The target is the YchJ-like middle NTF2-like domain-containing protein from Microbacterium, and the binder is a 90-residue minibinder.

Target sequence: MTRSSCDCDTGRRYADCCEPFHTVAAHAGTPVELMRSRYSAFARGLNDYLVATWHPGTLPGEIVTDPSVQWTALEIIDAPEPTPRRGIVEFVAHYREGGRDAQLHERSRFVFQSARWWYLDGEHSSS

Starting binder sequence: MSIEELKDLFIDFLREEFGEEFGDEYEIIWEAFKEIDDAEEFRRVLEELLERFREYFREELGYSEEEVEERMERLRKFIRRFFRYYELMR

The two are predicted to dock like this:
């Protein structure tokens, strides 16, 4: 049995979905693509990618992926058509920690500057 | 990331933070970065620009000392975050 889908639940293989972004063979072309690639980076512990795509003006003091958290699914709730400079993606990310299932609901903001999309921040709740 | 990309990013992000406040100073800032080719020089130029920004706020914009210090604190914080980003991405 071969693995068939990327962490971000597009149904594509990682090599054809998020890996090109993680290896900087390409830049994400939309807020949704960027959000999915960052979700996959969280799932794979790719801290450098998370820093590289975070807007410097909003970059937190430290980004640490948590290996005790297993990200299990990603659901896009809303992703309106972005303007040339701004985008929003609302999603639910499902995870397992300590044998318990949980979820993170976030409404993320993105900005297009210097020929690429950047993650700004998000408003979120956990349940 | 190239040093030229970094210079462009700095100016773009500064415009987001301060908007129209700097007027023509954005071009002067860009000229100050023109010959920079390493991180240590980049940090030194940023620190030198702090005194220019203080003088600009006080003399050209006529801000009170309280207004100047508020903007200087925002500017120092912006520069520190930007320099940190550069160090992580080099």
């Amino acid at each position: 049995m071969t693995r068939s889908s990327c962490d971000c639940d597009t149904g594509r293989r990682y090599a054809d979905c998020c890996e090109p972004f993680h290896t900087v063979a390409a830049h994400a072309g939309t807020p949704v693509e960027l959000m999915r690639s960052r979700y996959s980076a969280f799932a794979r512990g790719l801290n450098d990618y998370l820093v590289a795509t975070w807007h410097p003006g909003t970059l937190p003091g430290e980004i640490v992926t948590d290996p005790s958290v297993q990200w299990t699914a990603l659901e896009i709730i809303d992703a309106p058509e972005p303007t040339p400079r701004r985008g929003i993606v609302e999603f639910v990310a499902h995870y397992r920690e300590g044998g318990r299932d949980a979820q993170l609901h976030e409404r993320s903001r993105f900005v297009f500057q210097s020929a690429r999309w950047w993650y700004l921040d998000g408003e979120h709740s956990s349940s | 990331m190239s040093i030229e990309e970094l210079k462009d990013l700095f100016i773009d992000f500064l415009r987001e933070e301060f908007g129209e406040e700097f007027g023509d100073e954005y071009e002067i800032i860009w000229e100050a970065f023109k010959e920079i080719d390493d991180a240590e020089e980049f940090r030194r130029v940023l620190e030198e620009l702090l005194e220019r920004f203080r003088e600009y706020f006080r003399e050209e914009l006529g801000y009170s000392e309280e207004e100047v210090e508020e903007r200087m604190e925002r500017l120092r914080k912006f520069i520190r975050r930007f320099f940190r980003y550069y160090e992580l991405m080099r």

Every structure and every outcome described here comes from computation; none has been tested at the bench.

## R81N + Y85I

What happens when two helix 4 residues of the binder change together, Arg81 to Asn and Tyr85 to Ile? The double mutant is a better predicted binder than the start, and it becomes the working design. In the model, Arg81 hydrogen-bonds to the backbone of the target's Gly57. Asn81 instead reaches the backbone of Pro56 and Leu59 and lies against both residues. Tyr85 touches the target's Val51, Ala52, Pro56, Leu59 and Trp118 and hydrogen-bonds to the backbone of Ala52; Ile85 gives up that hydrogen bond and Leu59 but keeps the other contacts. A nonpolar side chain probably suits this largely nonpolar patch, though the pair was never separated, so neither mutation can claim the gain.

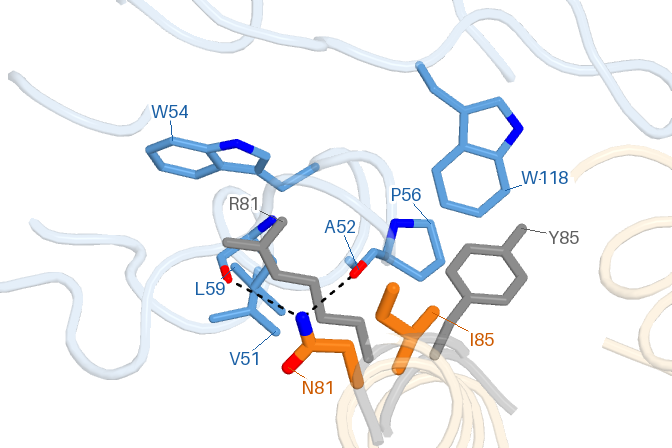
R81N and Y85I, with the old side chains in gray, the new ones in orange and the target's residues, including Val51, Pro56, Leu59 and Trp118, in blue. Each close-up shows one of several predicted models, with close polar atoms joined by dashes; the discussion ignores those that don't recur across predictions.

## E16D + L88I

Does it matter if Glu16 on helix 1 loses one carbon as Asp, while Leu88 on helix 4 becomes its isomer Ile? This mutant is predicted to stabilize the complex relative to the working design, and it is carried forward. Glu16 forms a salt bridge with the target's Arg86; Asp16 pairs with both Arg85 and Arg86 and adds a hydrogen bond to Gln113. At position 88 the contacts stay the same, with the target's Asp48 and Val51. The additional polar contacts of Asp16 may help, since a negative charge suits a pair of arginines, but the two mutations were made together and the credit stays shared.

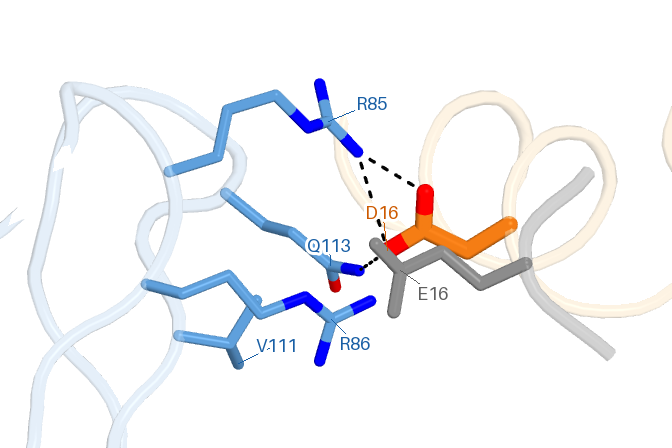
E16D beside the target's Arg85, Arg86 and Gln113.

## M89E

Near the end of helix 4, what does swapping the nonpolar Met89 for a negatively charged Glu do? The mutation is predicted to be beneficial, and the working design now carries Glu89. Met89 rests on the target's Ala52. Glu89 drops that contact and forms a salt bridge with the target's Arg116. The likely reason is simple: opposite charges attract, and here the attraction appears to be worth more than one small nonpolar contact.

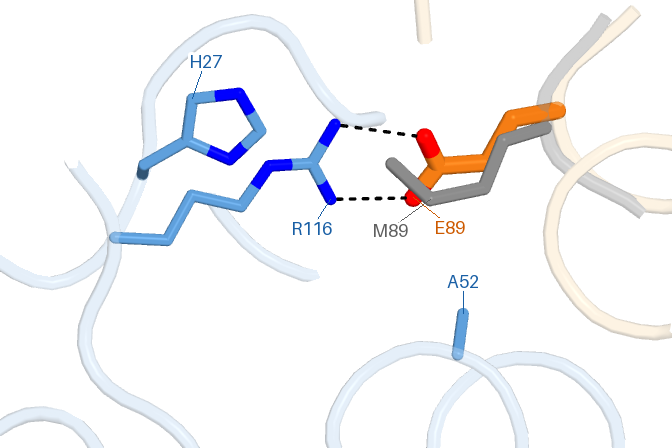
M89E, with the target's Ala52 and Arg116.

## L9F

Leu9 sits on helix 1. Would an aromatic ring do better there? L9F is predicted to be neutral, so the working design keeps Leu9. The leucine touches the target's Pro56, Ser114 and Trp118; Phe9 holds all three and adds Gln113. Elsewhere, Asp8 loses its contact with Ser114 and Phe82 its contact with Pro56, while Lys77 gains Gly57. Both side chains are sizeable and nonpolar, which probably explains why the site accepts either.

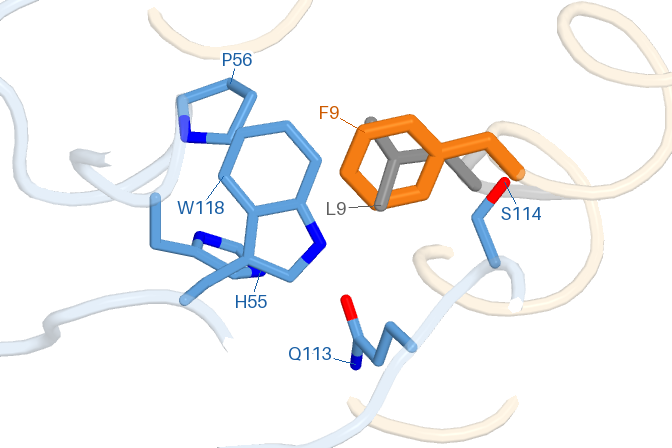
L9F against the target's Pro56, Gln113, Ser114 and Trp118.

## F78S

What if Phe78, on helix 4, shrinks to the small, polar Ser? This mutant is a far poorer predicted binder, and the working design is unchanged. Phe78 covers the target's His55 and Pro56. Ser78 loses His55 and only grazes Pro56 and Gly57. Asp16 also loses its salt bridge with Arg86, and Asp8 its contact with Ser114. Serine is probably too small and too polar to replace the nonpolar surface of a phenylalanine.

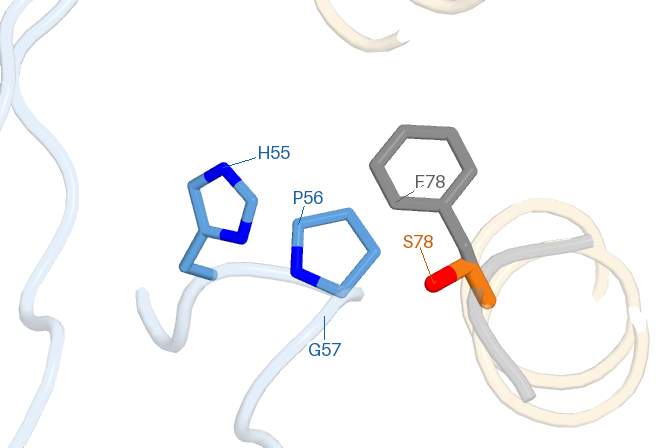
F78S at the target's His55, Pro56 and Gly57.

## D8N

Asp8 lies on helix 1. Does removing its charge, by changing it to Asn, make a difference? The mutation is predicted to be beneficial, and Asn8 enters the working design. The direct contact barely explains this: residue 8 touches the target's Ser114 both before and after. The one other change is that Phe13, also on helix 1, now meets the target's His55. Why the mutant does better is left open by the contacts.

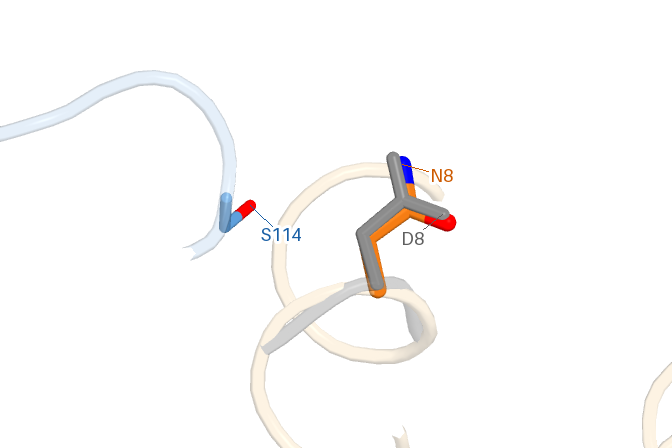
D8N beside the target's Ser114.

## F78V

Can Val, nonpolar but smaller and without a ring, stand in for Phe78 on helix 4? It is predicted to destabilize the complex strongly, so Phe78 stays in the working design. The contacts with the target's His55 and Pro56 vanish, and Val78 touches only Gly57. Arg74 gains a hydrogen bond to the backbone of Gly57, but Asn8 and Lys77 lose their contacts with Ser114 and Thr58. Being nonpolar is apparently not enough here; the side chain probably also needs size.

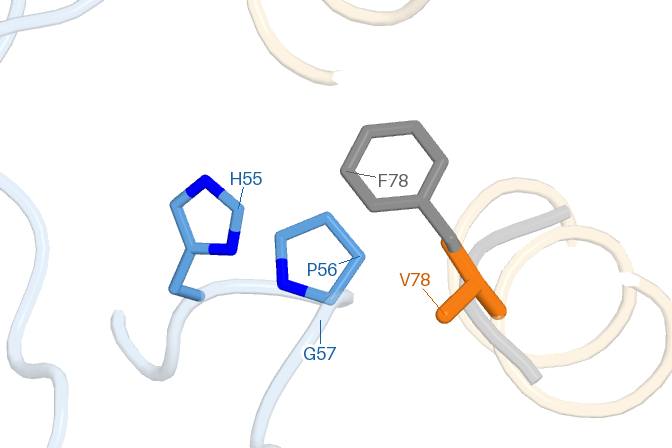
F78V at the target's His55, Pro56 and Gly57.

## M1E + F78H

His keeps an aromatic ring but is more polar than Phe. How does F78H fare when it comes with M1E, at the binder's loop-like first residue? The double mutant is a far poorer predicted binder and is not carried forward. Met1 touches the target's Trp118, whereas Glu1 has no lasting contact. His78 keeps Pro56 and gains Gly57 but loses His55. The added polarity at position 78 may be what hurts, though the loss at position 1 could contribute and the two were not tested apart.

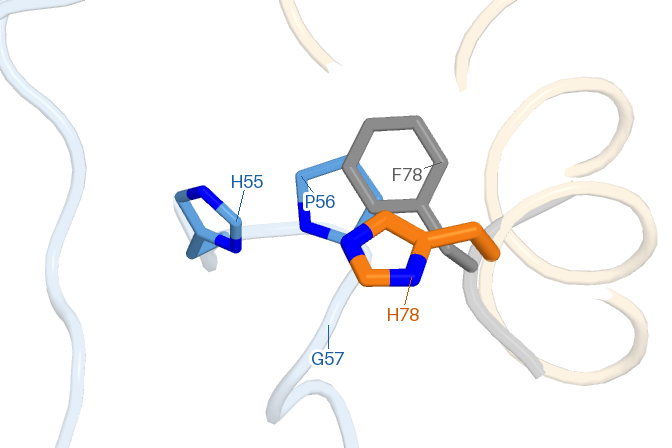
F78H from the double mutant, with the target's His55, Pro56 and Gly57.

## L9W + D12E

What if helix 1 receives a larger ring at position 9, as Trp, and a longer acid at position 12, as Glu? The pair is predicted to be neutral, and the working design stays as it was. Leu9 touches the target's Gln113, Ser114 and Trp118; Trp9 adds Pro56 and a hydrogen bond to Gln113. Glu12 keeps Asp12's contact with Gln113 and its hydrogen bond to the backbone of Ser114, and gains a salt bridge with Arg85. Against this, Glu5 loses its backbone hydrogen bond to Ser114, and Asn8 its contact there. Gains and losses may simply offset each other.

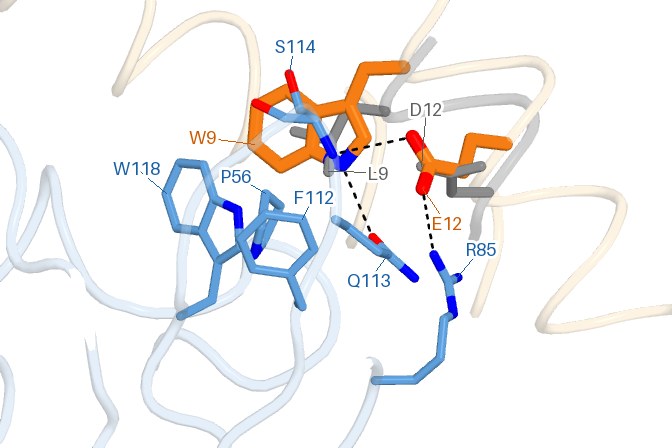
L9W and D12E, with target residues including Pro56, Arg85, Gln113 and Trp118.

## F82Y

Tyr is Phe with a hydroxyl group. Is that addition tolerated at position 82 on helix 4? F82Y is predicted to be deleterious, and Phe82 remains. The listed contact is identical before and after, with the target's Pro56 alone. The loss may reflect the cost of placing a polar hydroxyl group beside a nonpolar residue, but the contacts themselves do not show it.

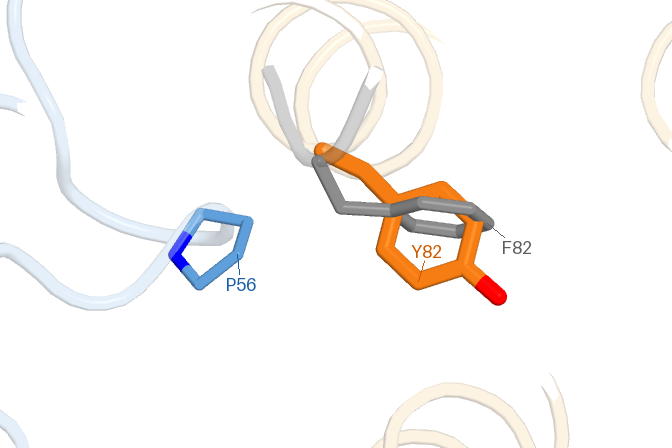
F82Y next to the target's Pro56.

## L9H

Helix 1's Leu9 now becomes His, a polar ring. Does the site accept it? The mutant is a far poorer predicted binder, so Leu9 stays. His9 still touches the target's Ser114 and Trp118, picks up Pro56 and makes a backbone hydrogen bond to Ser114, but it loses Gln113. Nearby, Glu5 loses its own backbone hydrogen bond to Ser114, and Asn8 its contact with that residue. Since a ring in itself was tolerated here as Phe, polarity is the likelier problem.

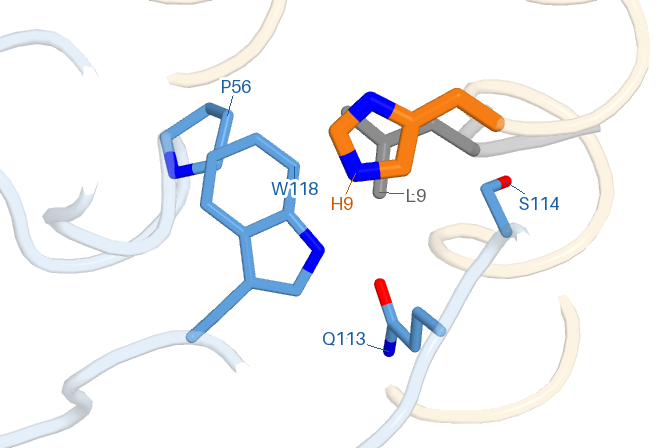
L9H among the target's Pro56, Gln113, Ser114 and Trp118.

## F82I

How does position 82 on helix 4 respond to Ile, which is nonpolar but has no ring? F82I is predicted to be neutral, and the working design keeps Phe82. Ile82 touches the target's Pro56 just as Phe82 does, while Phe13 loses its contact with His55. An aromatic ring is apparently not required beside this proline, so long as the side chain is nonpolar.

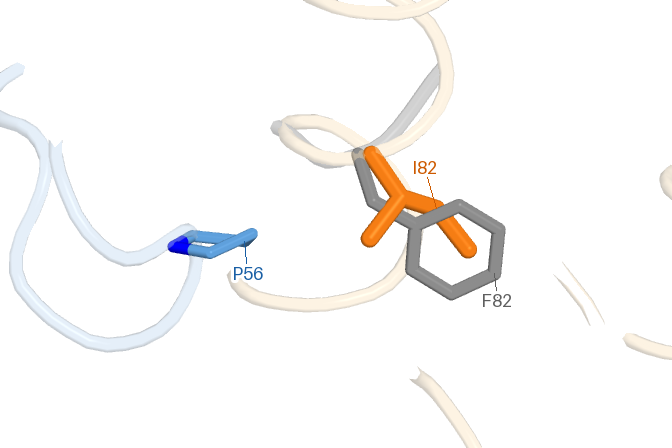
F82I next to the target's Pro56.

## I88V

Ile88, near the end of helix 4, loses a single carbon on becoming Val. Can so small a cut matter? It is predicted to be strongly deleterious, and Ile88 is kept. The contacts do not account for this. Val88 still touches the target's Asp48 and Val51 and even gains Ala52; Asn8 loses Ser114, but it also does so in the neutral L9W + D12E mutant. The lost bulk may matter in a way the contacts fail to show.

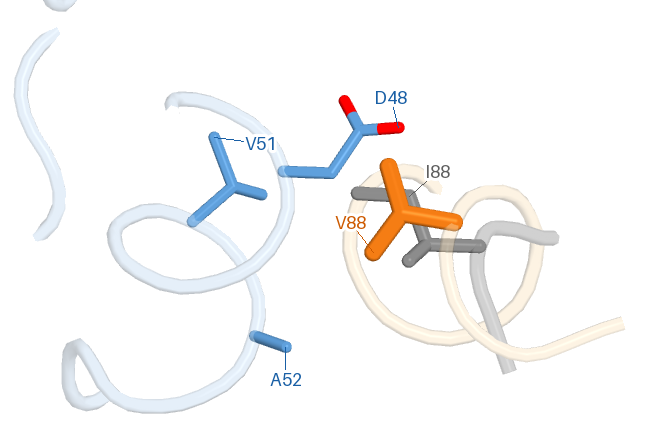
I88V with the target's Asp48, Val51 and Ala52.

## F82M

What does Met, a flexible nonpolar side chain, do at position 82 on helix 4? F82M is a better predicted binder, and Met82 joins the working design. Its own contact is unchanged, still with the target's Pro56, while Lys77 gains Gly57. Flexibility may let methionine settle well against the proline, but the contacts offer little evidence either way.

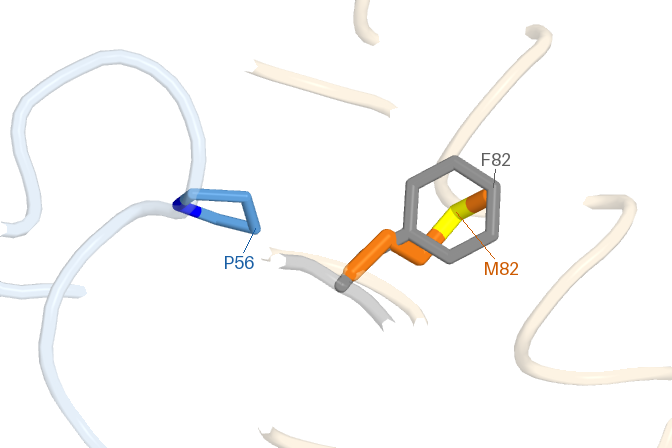
F82M next to the target's Pro56.

## M1Y + R84F

Here two aromatics arrive at once: Tyr at the loop-like first residue, and Phe in place of Arg84 on helix 4. Do they help? Together they are predicted to destabilize the complex severely, and neither is carried forward. Tyr1 keeps Met1's contact with the target's Trp118 and adds Arg116. Arg84 touches Leu59 and hydrogen-bonds to the backbone of Pro60 and Gly61; Phe84 loses all of this and touches Val51 instead. Glu89 also loses its salt bridge with Arg116. Phenylalanine's side chain cannot form such hydrogen bonds, a probable part of the cost, though the pair was not separated.

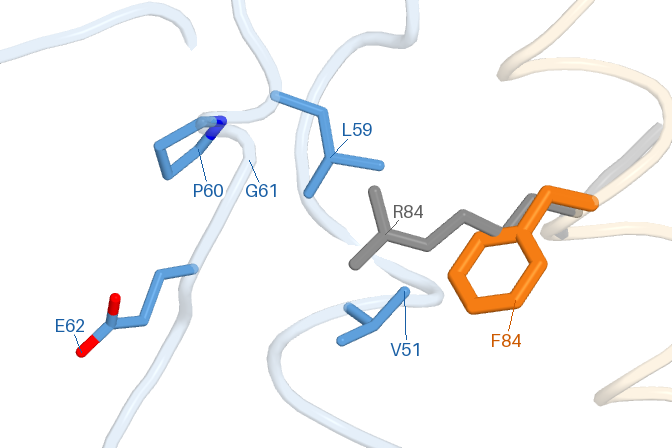
R84F from the double mutant, with the target's Val51, Leu59, Pro60, Gly61 and Glu62.

## R76H + K77R

What follows when two neighbors on helix 4 change, Arg76 to His and Lys77 to Arg? The mutant is predicted to be neutral, and the working design does not change. Residue 76 has no lasting contact with the target before or after. Lys77 touches the target's Gly57 and Thr58, while Arg77 hydrogen-bonds to the backbone of Gly57 and Leu59. Lysine and arginine share a positive charge, which may be why exchanging them changes so little.

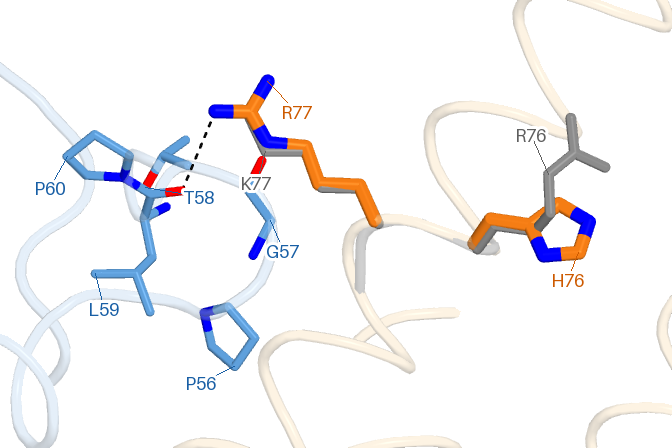
K77R and R76H near the target's Pro56, Gly57, Thr58, Leu59 and Pro60.

## E5G

Glu5 on helix 1 loses its whole side chain on becoming Gly. Is it missed? Apparently not: E5G is predicted to be neutral, and the working design keeps Glu5. The side chain's salt bridge with the target's Arg116 disappears, but the backbone hydrogen bond from residue 5 to Ser114 remains. The salt bridge probably contributes little, perhaps because Glu89 also pairs with Arg116.

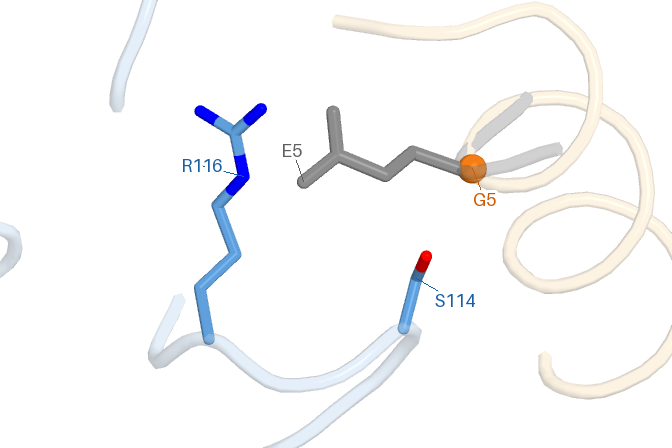
E5G beside the target's Ser114 and Arg116.

## L9S

What if Leu9 on helix 1 becomes Ser, both small and polar? This is a far poorer predicted binder, and Leu9 stays. Ser9 loses the target's Gln113 and Trp118 and only brushes Ser114. Asp12 gains a hydrogen bond to Ser114, but Glu5 loses both its backbone hydrogen bond to Ser114 and its salt bridge with Arg116, and Asn8 loses Ser114. Serine probably offers too little nonpolar surface for a site beside a tryptophan.

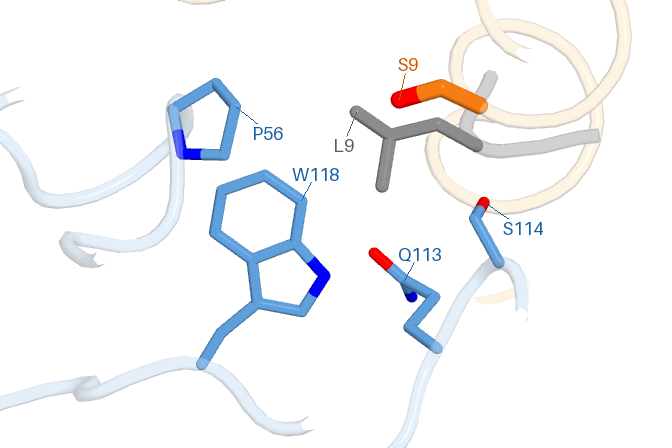
L9S with the target's Pro56, Gln113, Ser114 and Trp118.

## L9F + D12K

On helix 1, Phe returns at position 9, this time with Asp12 changed to Lys, which reverses a charge. What is the result? The double mutant is predicted to be strongly deleterious and is set aside. Phe9 touches the target's Pro56, Gln113 and Trp118 but not Ser114. Lys12 keeps Gln113 and loses Asp12's hydrogen bond to the backbone of Ser114. Glu5 loses both its contacts, with Ser114 and Arg116. L9F alone was neutral in an earlier working design, so suspicion falls on D12K, which puts a positive charge in a region of the target that holds arginines; D12K was not tested alone.

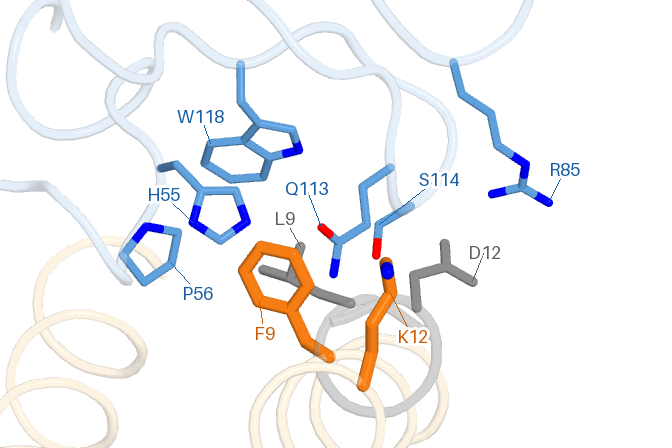
L9F and D12K, with target residues including Pro56, Arg85, Gln113, Ser114 and Trp118.

## The best design

The overall best is the working design as it stood after F82M. It differs from the start by D8N, E16D, R81N, F82M, Y85I, L88I and M89E, and is a far better predicted binder than the start.

Best binder sequence: MSIEELKNLFIDFLRDEFGEEFGDEYEIIWEAFKEIDDAEEFRRVLEELLERFREYFREELGYSEEEVEERMERLRKFIRNMFRIYEIER

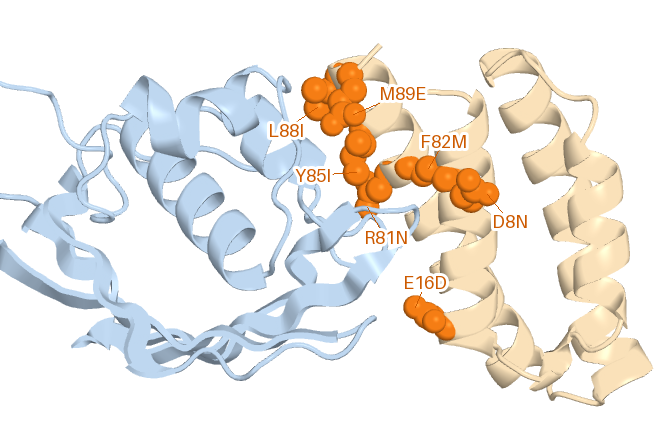
The whole complex, with the target in pale blue, the binder in pale orange and the side chains that differ from the start as orange spheres.

## What this target wants from a binder

The predictions favor two binder helices, 1 and 4, that set nonpolar side chains against the target's Val51, Pro56 and Trp118 and polar ones around them.

Position 78 is the most demanding. It favors Phe, against the target's His55 and Pro56; Ser and Val each cost a great deal, and so did His, though it came with M1E. Position 9 favors a sizeable nonpolar side chain: Leu and Phe are about equal, Trp was neutral alongside D12E, and His and Ser fail badly. Position 82, on Pro56, favors Met, accepts Phe or Ile, and does worse with Tyr. Position 88 favors Ile over Val, for reasons the contacts leave unclear. Ile at position 85 is part of a successful pair, so its own share is unknown.

Charge matters around the edge. Glu89 suits the target's Arg116, while Glu5, facing the same arginine, seems dispensable. An acid at position 12 is safe, and Lys there is suspect. Asp16 and Asn81 each arrived in a favorable pair, and Arg84 is best kept for its hydrogen bonds to the target's loop, though its loss was tested only together with M1Y.

What to avoid, on these predictions, is a polar or undersized side chain at positions 9 and 78, an added hydroxyl at 82, and probably a positive charge at 12. A contact count alone is a weak guide: I88V gained a contact and still fared far worse.